The target is a DUF1795 domain-containing protein from Microbacteriaceae. Its site is a surface of strands and adjoining loops, where a stretch rich in alanine and glycine lies among aliphatic and charged side chains. The binder is a nanobody. All structures and outcomes are computed rather than measured, and each effect reflects how a predicted interface is rated.

Target sequence: MTGADTTTAGWRTRATAAGGFRVPAGWIDDDRTGALAVVRPEVAANPNGTFRENAVLSVVESAGDIVADSSNAIAEARAMLPWSHVVSVTPWPEGPFERRMQFLYEYEGVTVAVTKFTGTTRGGRVDLTCSAGLDTYPAMIGTFDSIAALSPLELLS

Starting nanobody: DVQLVESGGGLVQPGGSLRLSCAASGRTFRDHPMGWFRQAPGKEREFIGAITGEGGFTYYAVSEKGRFTISRDNSKNTLYLQMNSLRPEDTAVYYCAALRRIGELSSEEDYAYWGQGTLVTVSS

Residues are numbered sequentially along each chain, without an antibody scheme. The binder's CDR1 meets target Arg122 and Ala17, while CDR2 hydrogen bonds to target Glu154 and covers the small residues nearby. CDR3 pairs its backbone with that of target Ala15 and Ala17 and reaches target Leu57 and Val59. Each design is made from, and compared with, the template: the best design so far, initially the starting nanobody.

Together, Arg30→Leu, Gly53→Pro and Gly103→Asn are predicted to be severely damaging. In the template, these binder positions respectively lie against target Arg122, hydrogen bond to target Glu154 and pair with the backbone of target Ala17. The new design cannot be placed reliably on the target, and the loss cannot be assigned to any one change.

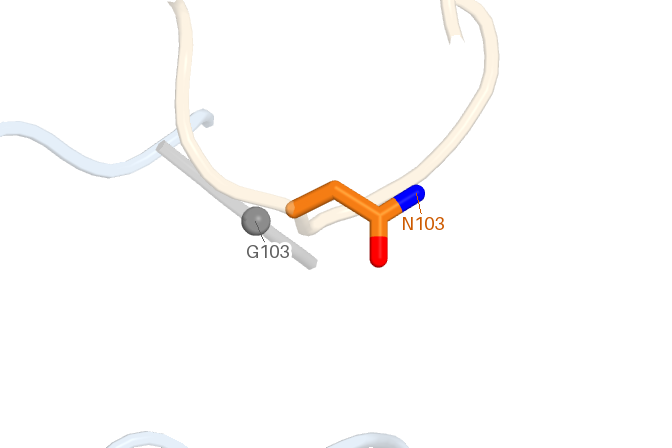
Binder Gly103→Asn, with the old residue in gray and the new in orange; target residues, blue in close-ups, are too distant to appear here. Only one of the repeated predictions is pictured each time, with dashes for its possible hydrogen bonds; the description keeps to bonds found in a majority of the models.

Thr52→Lys in CDR2 is predicted to be highly damaging. The threonine hydrogen bonds to target Glu154, and with lysine no dependable complex emerges. Although lysine complements glutamate in charge, it is probably too long for a position that suits a short hydroxyl side chain.

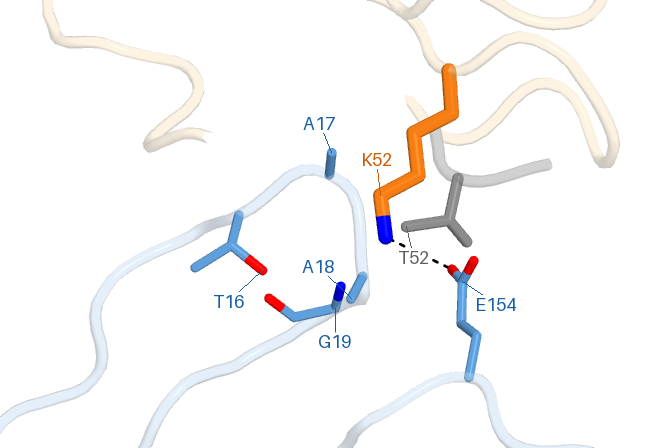
Binder Thr52→Lys beside target Thr16 to Gly19 and Glu154.

For Phe57→Ala, also in CDR2, the prediction is again severe damage. The binder's ring covers target Ala15, Gly19, Gly20 and Pro152, and the binding mode is uncertain without it. Such small target residues leave a shallow surface that a methyl group presumably cannot cover.

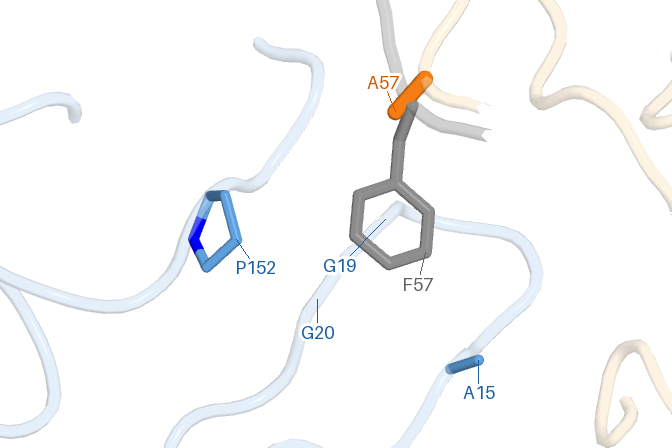
Binder Phe57→Ala, laid onto the template's pose, with target Ala15, Gly19, Gly20 and Pro152.

Phe57→Ser is likewise predicted to be strongly damaging, and yields no reliable arrangement. A hydroxyl offers no evident substitute for the lost ring, which suggests that this position needs a broad packing surface.

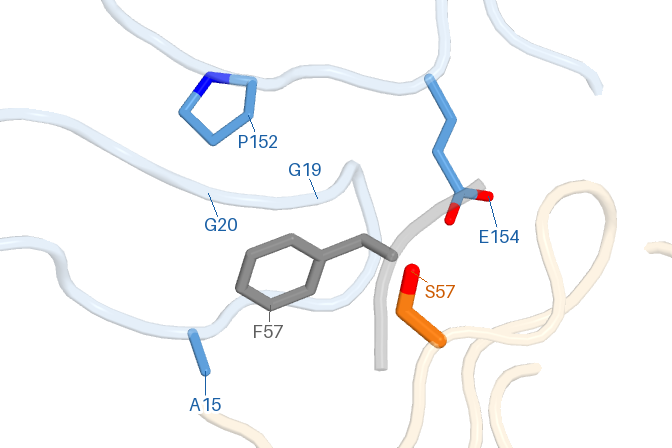
Binder Phe57→Ser with target Ala15, Gly19, Gly20, Pro152 and Glu154.

A design combining Arg30→Tyr, Asp31→Pro and Gly103→Asp is predicted to be very damaging. It replaces the CDR1 side chains resting on target Arg122 and the glycine paired with target Ala17. Its own contacts cannot be established, so altered loop geometry is only a possible cause.

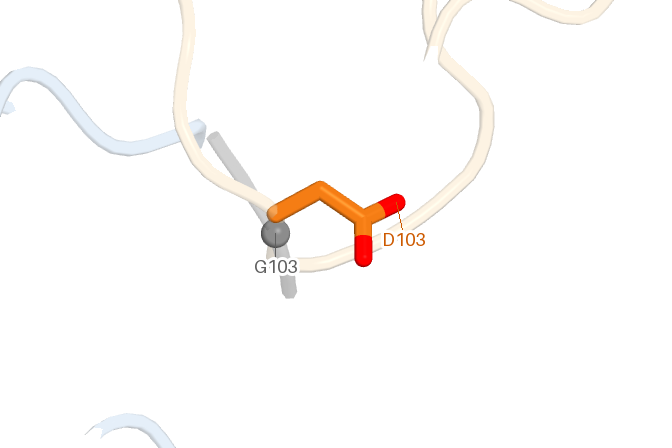
Binder Gly103→Asp, with no target residue near enough to be drawn.

Severe damage is also predicted for Arg30→Trp with Thr52→Arg and Glu54→Met. In the template, binder Arg30 and Glu54 engage target Arg122, the latter through a salt bridge, and binder Thr52 bonds to target Glu154. No trustworthy complex results. The long cation at position 52 recalls the lysine design, although its effect is not isolated here.

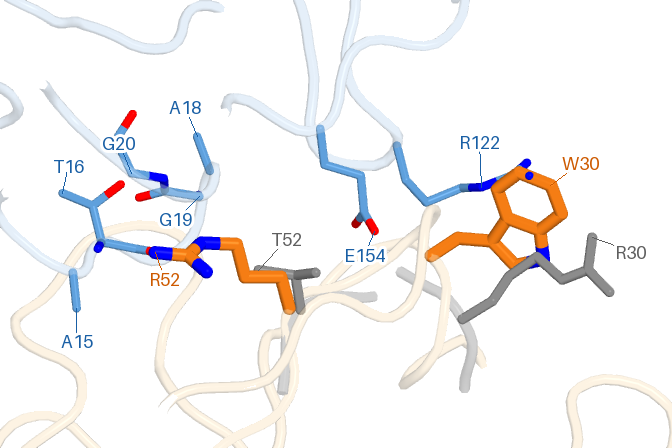
Binder Thr52→Arg and Arg30→Trp, laid onto the template's pose, with target residues including Ala18, Gly19, Arg122 and Glu154.

Ile102→Trp in CDR3 is predicted to be advantageous. Isoleucine touches target Leu57 and Val59; tryptophan keeps these contacts, extends to target Leu36 and hydrogen bonds to the backbone of target Gly34. The indole plausibly suits this patch because it combines a wide nonpolar face with a hydrogen bond donor. Elsewhere, binder Asp31 now forms a salt bridge with target Arg122, and binder Glu104 meets target Leu36 while escaping the like charge of target Asp29. This design becomes the template.

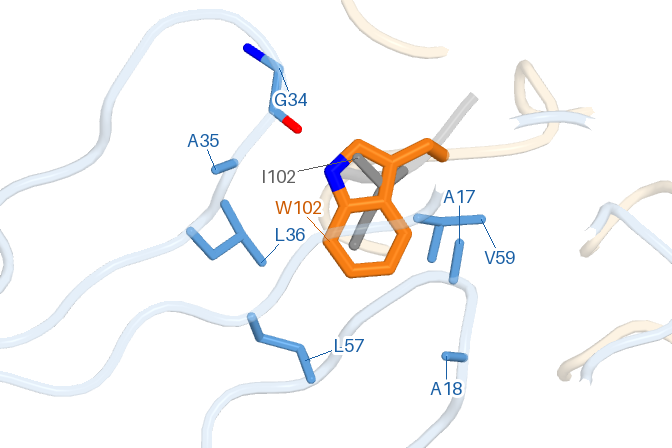
Binder Ile102→Trp among target residues including Gly34, Leu36, Leu57 and Val59.

The combination of Arg30→Trp, Pro33→Leu and Trp102→Arg is predicted to be severely damaging. It alters the binder residues lying against target Arg122, Ala17 and the aliphatic patch, and leaves the complex poorly defined. A charge would probably be costly on that patch, but the CDR1 changes may also contribute.

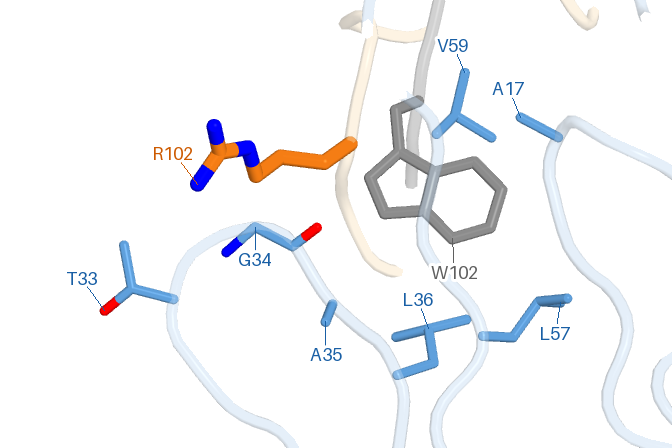
Binder Trp102→Arg, laid onto the template's pose, with target residues including Gly34, Leu36, Leu57 and Val59.

On its own, Pro33→Gln is predicted to be highly damaging. The CDR1 proline rests on target Ala17, whereas the glutamine design has no clear placement. A flexible polar side chain may sacrifice both the compact contact and proline's restraint on the loop.

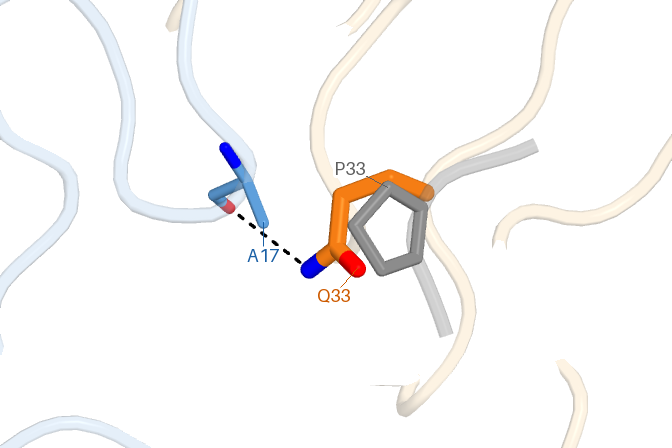
Binder Pro33→Gln next to target Ala17.

Trp102→Leu is predicted to be damaging. Leucine still contacts target Leu36 and Val59 and adds target Ser58, but it loses target Leu57 and the bond to target Gly34. Binder Leu99 and Glu104 also lose their packing against target Ala17 and Leu36, respectively. Nonpolar character alone thus seems insufficient to match the larger indole.

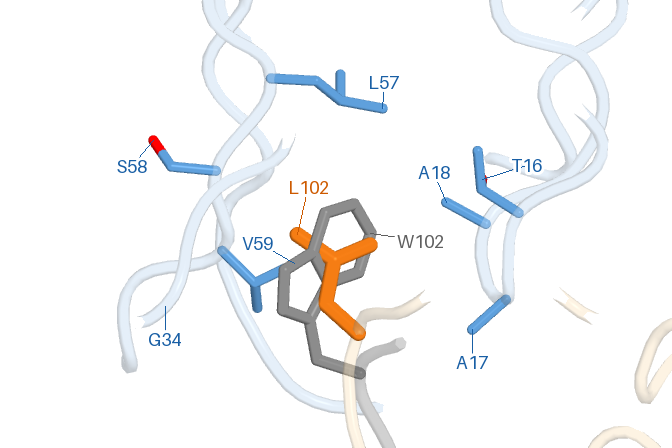
Binder Trp102→Leu with target residues including Gly34, Leu57, Ser58 and Val59.

Made together, Phe57→Tyr, Leu99→His and Ser107→Lys are predicted to be advantageous. Tyrosine preserves the ring's contacts and also reaches target Thr13. Histidine only grazes target Ala17, which binder Leu105 now covers, and binder position 107 has no persistent contact before or after. Binder Trp102 loses touch with target Leu36. The tyrosine is a plausible contributor, but the benefit belongs to the set, and all three changes enter the template.

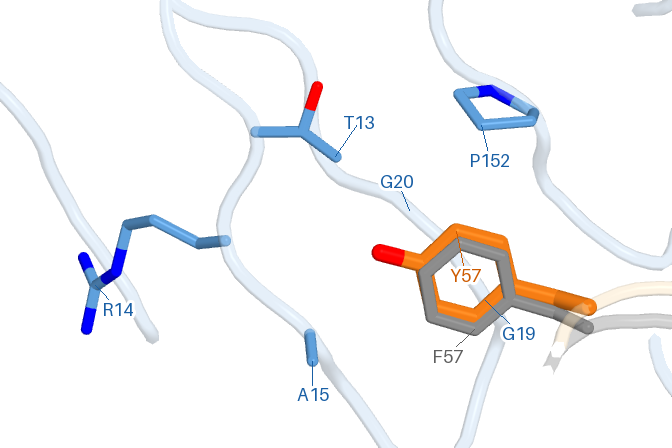
Binder Phe57→Tyr with target Thr13 to Ala15, Gly19, Gly20 and Pro152.

With Pro33→Ile, Gly56→Tyr and Leu105→Thr, the predicted effect is strongly damaging. In the template, binder Pro33 touches target Ala17, the backbone of binder Gly56 bonds to target Glu154, and binder Leu105 lies along target Ala15 to Ala17, pairing with the backbone there. All three loops are altered at once, and no reliable structure shows which matters most.

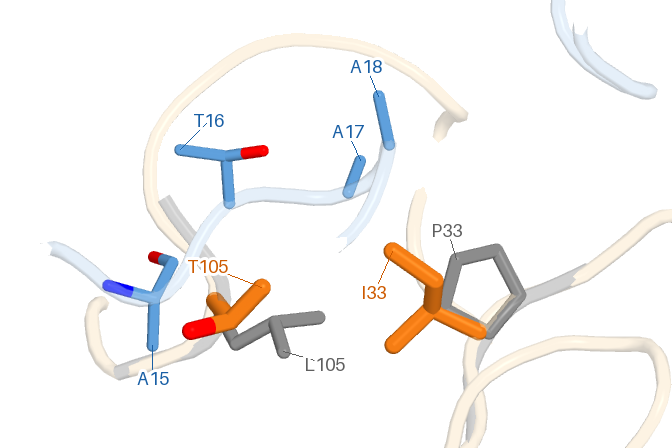
Binder Leu105→Thr and Pro33→Ile, laid onto the template's pose, with target Ala15 to Ala18.

The single change Gly103→Thr is predicted to be severely damaging. Glycine pairs with the backbone of target Ala17, and the threonine design finds no convincing fit. The pairing may require a conformation or a closeness of approach that only glycine allows, consistent with the earlier designs carrying asparagine or aspartate here.

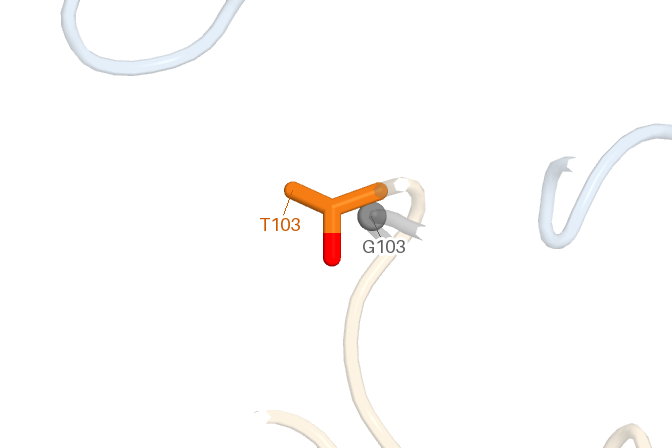
Binder Gly103→Thr, with no target residue within drawing distance.

Asp31→Ala in CDR1 is predicted to be tolerated, with essentially no change. The salt bridge to target Arg122 gives way to a glancing contact, while binder Trp102 regains target Leu36. The bridge may contribute little, as is common for ion pairs that compete with water. The template keeps its aspartate.

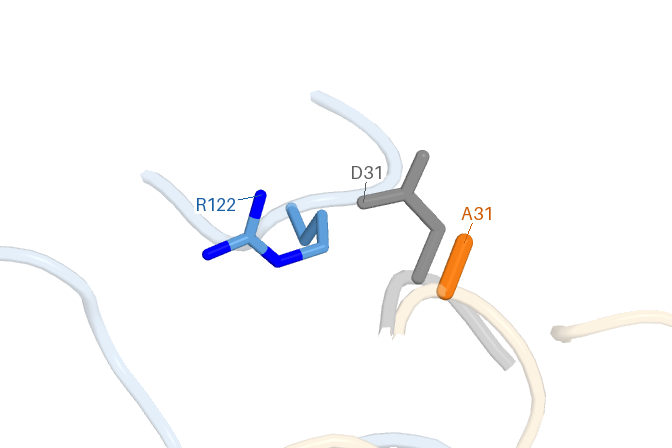
Binder Asp31→Ala beside target Arg122.

The charge reversal Glu54→Lys is also predicted to be tolerated, leaving the design level with the template. Lysine gives up the salt bridge and packing with target Arg122 but retains the backbone hydrogen bond and packing with target Glu154. These retained contacts appear to matter more than the charge. The change is not carried forward.

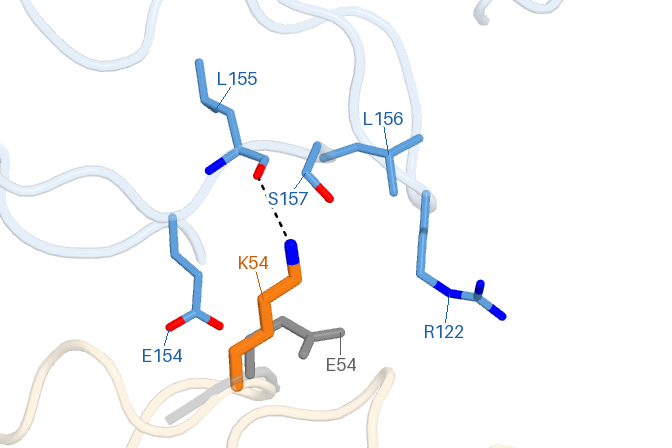
Binder Glu54→Lys with target Arg122 and Glu154 to Ser157.

Another reversal, Arg30→Asp, is predicted to be damaging. The binder's arginine lies against target Arg122 despite their like charges, whereas aspartate makes no lasting contact with the target. Arginines can stack on one another, and the shorter acid probably lacks the reach to exploit its complementary charge.

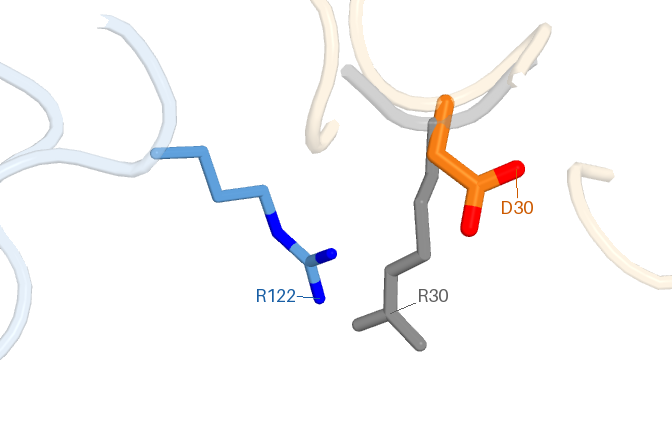
Binder Arg30→Asp with target Arg122.

Pro33→Met is predicted to be highly damaging. The proline's contact with target Ala17 has no identifiable replacement, since the complex becomes uncertain. Because nonpolar methionine fares as poorly as glutamine, proline's compact shape or rigidity seems more important than polarity.

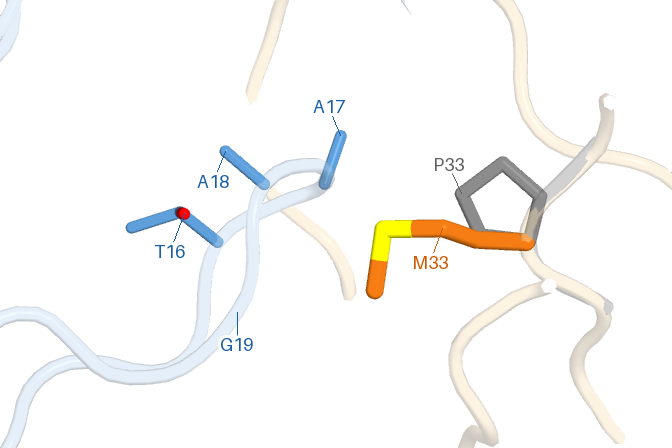
Binder Pro33→Met, laid onto the template's pose, with target Thr16 to Gly19.

Introduced alone, Gly53→Pro is predicted to be advantageous. Glycine's backbone hydrogen bond to target Glu154 is lost, as expected for a replacement with no amide hydrogen. In exchange, the proline ring meets target Arg122, and binder Thr52 gains packing against target Glu154. Proline may also stiffen CDR2 in a suitable shape. The change joins the template, and its benefit suggests that the first design suffered from its other changes, although the template then was different.

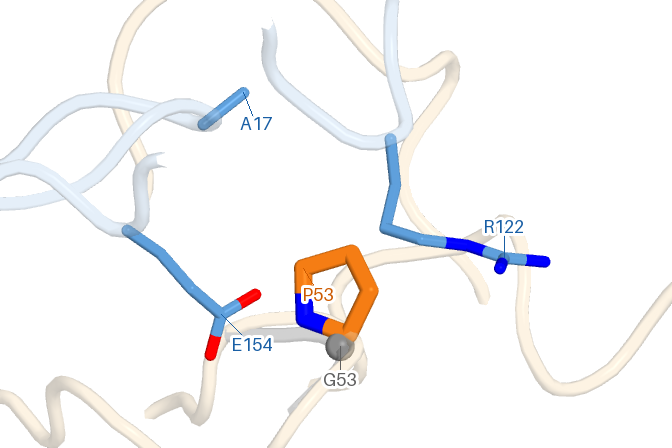
Binder Gly53→Pro with target Ala17, Arg122 and Glu154.

This design is the best overall. It carries Gly53→Pro, Phe57→Tyr, Leu99→His, Ile102→Trp and Ser107→Lys, has a confidently modelled interface, and is predicted to be far better than the starting nanobody.

Final sequence: DVQLVESGGGLVQPGGSLRLSCAASGRTFRDHPMGWFRQAPGKEREFIGAITPEGGYTYYAVSEKGRFTISRDNSKNTLYLQMNSLRPEDTAVYYCAAHRRWGELSKEEDYAYWGQGTLVTVSS

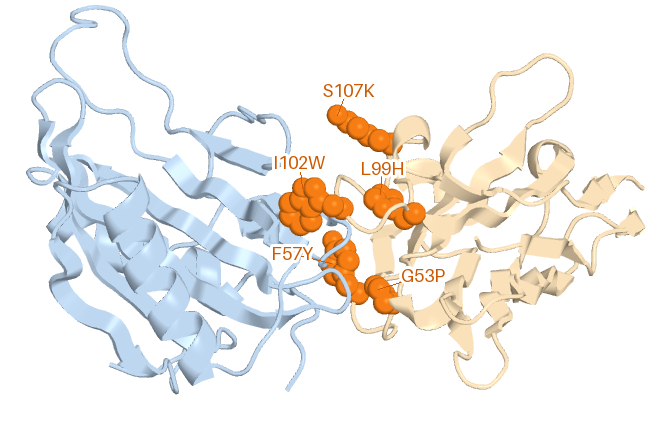
The whole final complex, with the target in pale blue, the binder in pale orange and the side chains that differ from the start as orange spheres.

Against this target, the predictions favor aromatic side chains at binder positions 57 and 102: tyrosine or phenylalanine over target Ala15, Gly19, Gly20 and Pro152, and tryptophan on target Leu36 and Leu57 to Val59. Packing is probably their main role, since neither the contact with target Thr13 nor the bond to target Gly34 persists in the final model. The favored binder also keeps Pro33 and Gly103 against target Ala17, and a short hydrogen bonding side chain, its Thr52, at target Glu154. Binder Leu105 continues the backbone pairing, although it is never changed alone.

Around target Arg122, the predictions favor packing by binder Arg30 and Pro53, while the salt bridge from either binder Asp31 or Glu54 can be given up individually. They disfavor small residues at binder position 57, long cations at 52, flexible replacements for Pro33 and added bulk at 103, as well as trading an existing contact for a charge that is complementary but out of reach.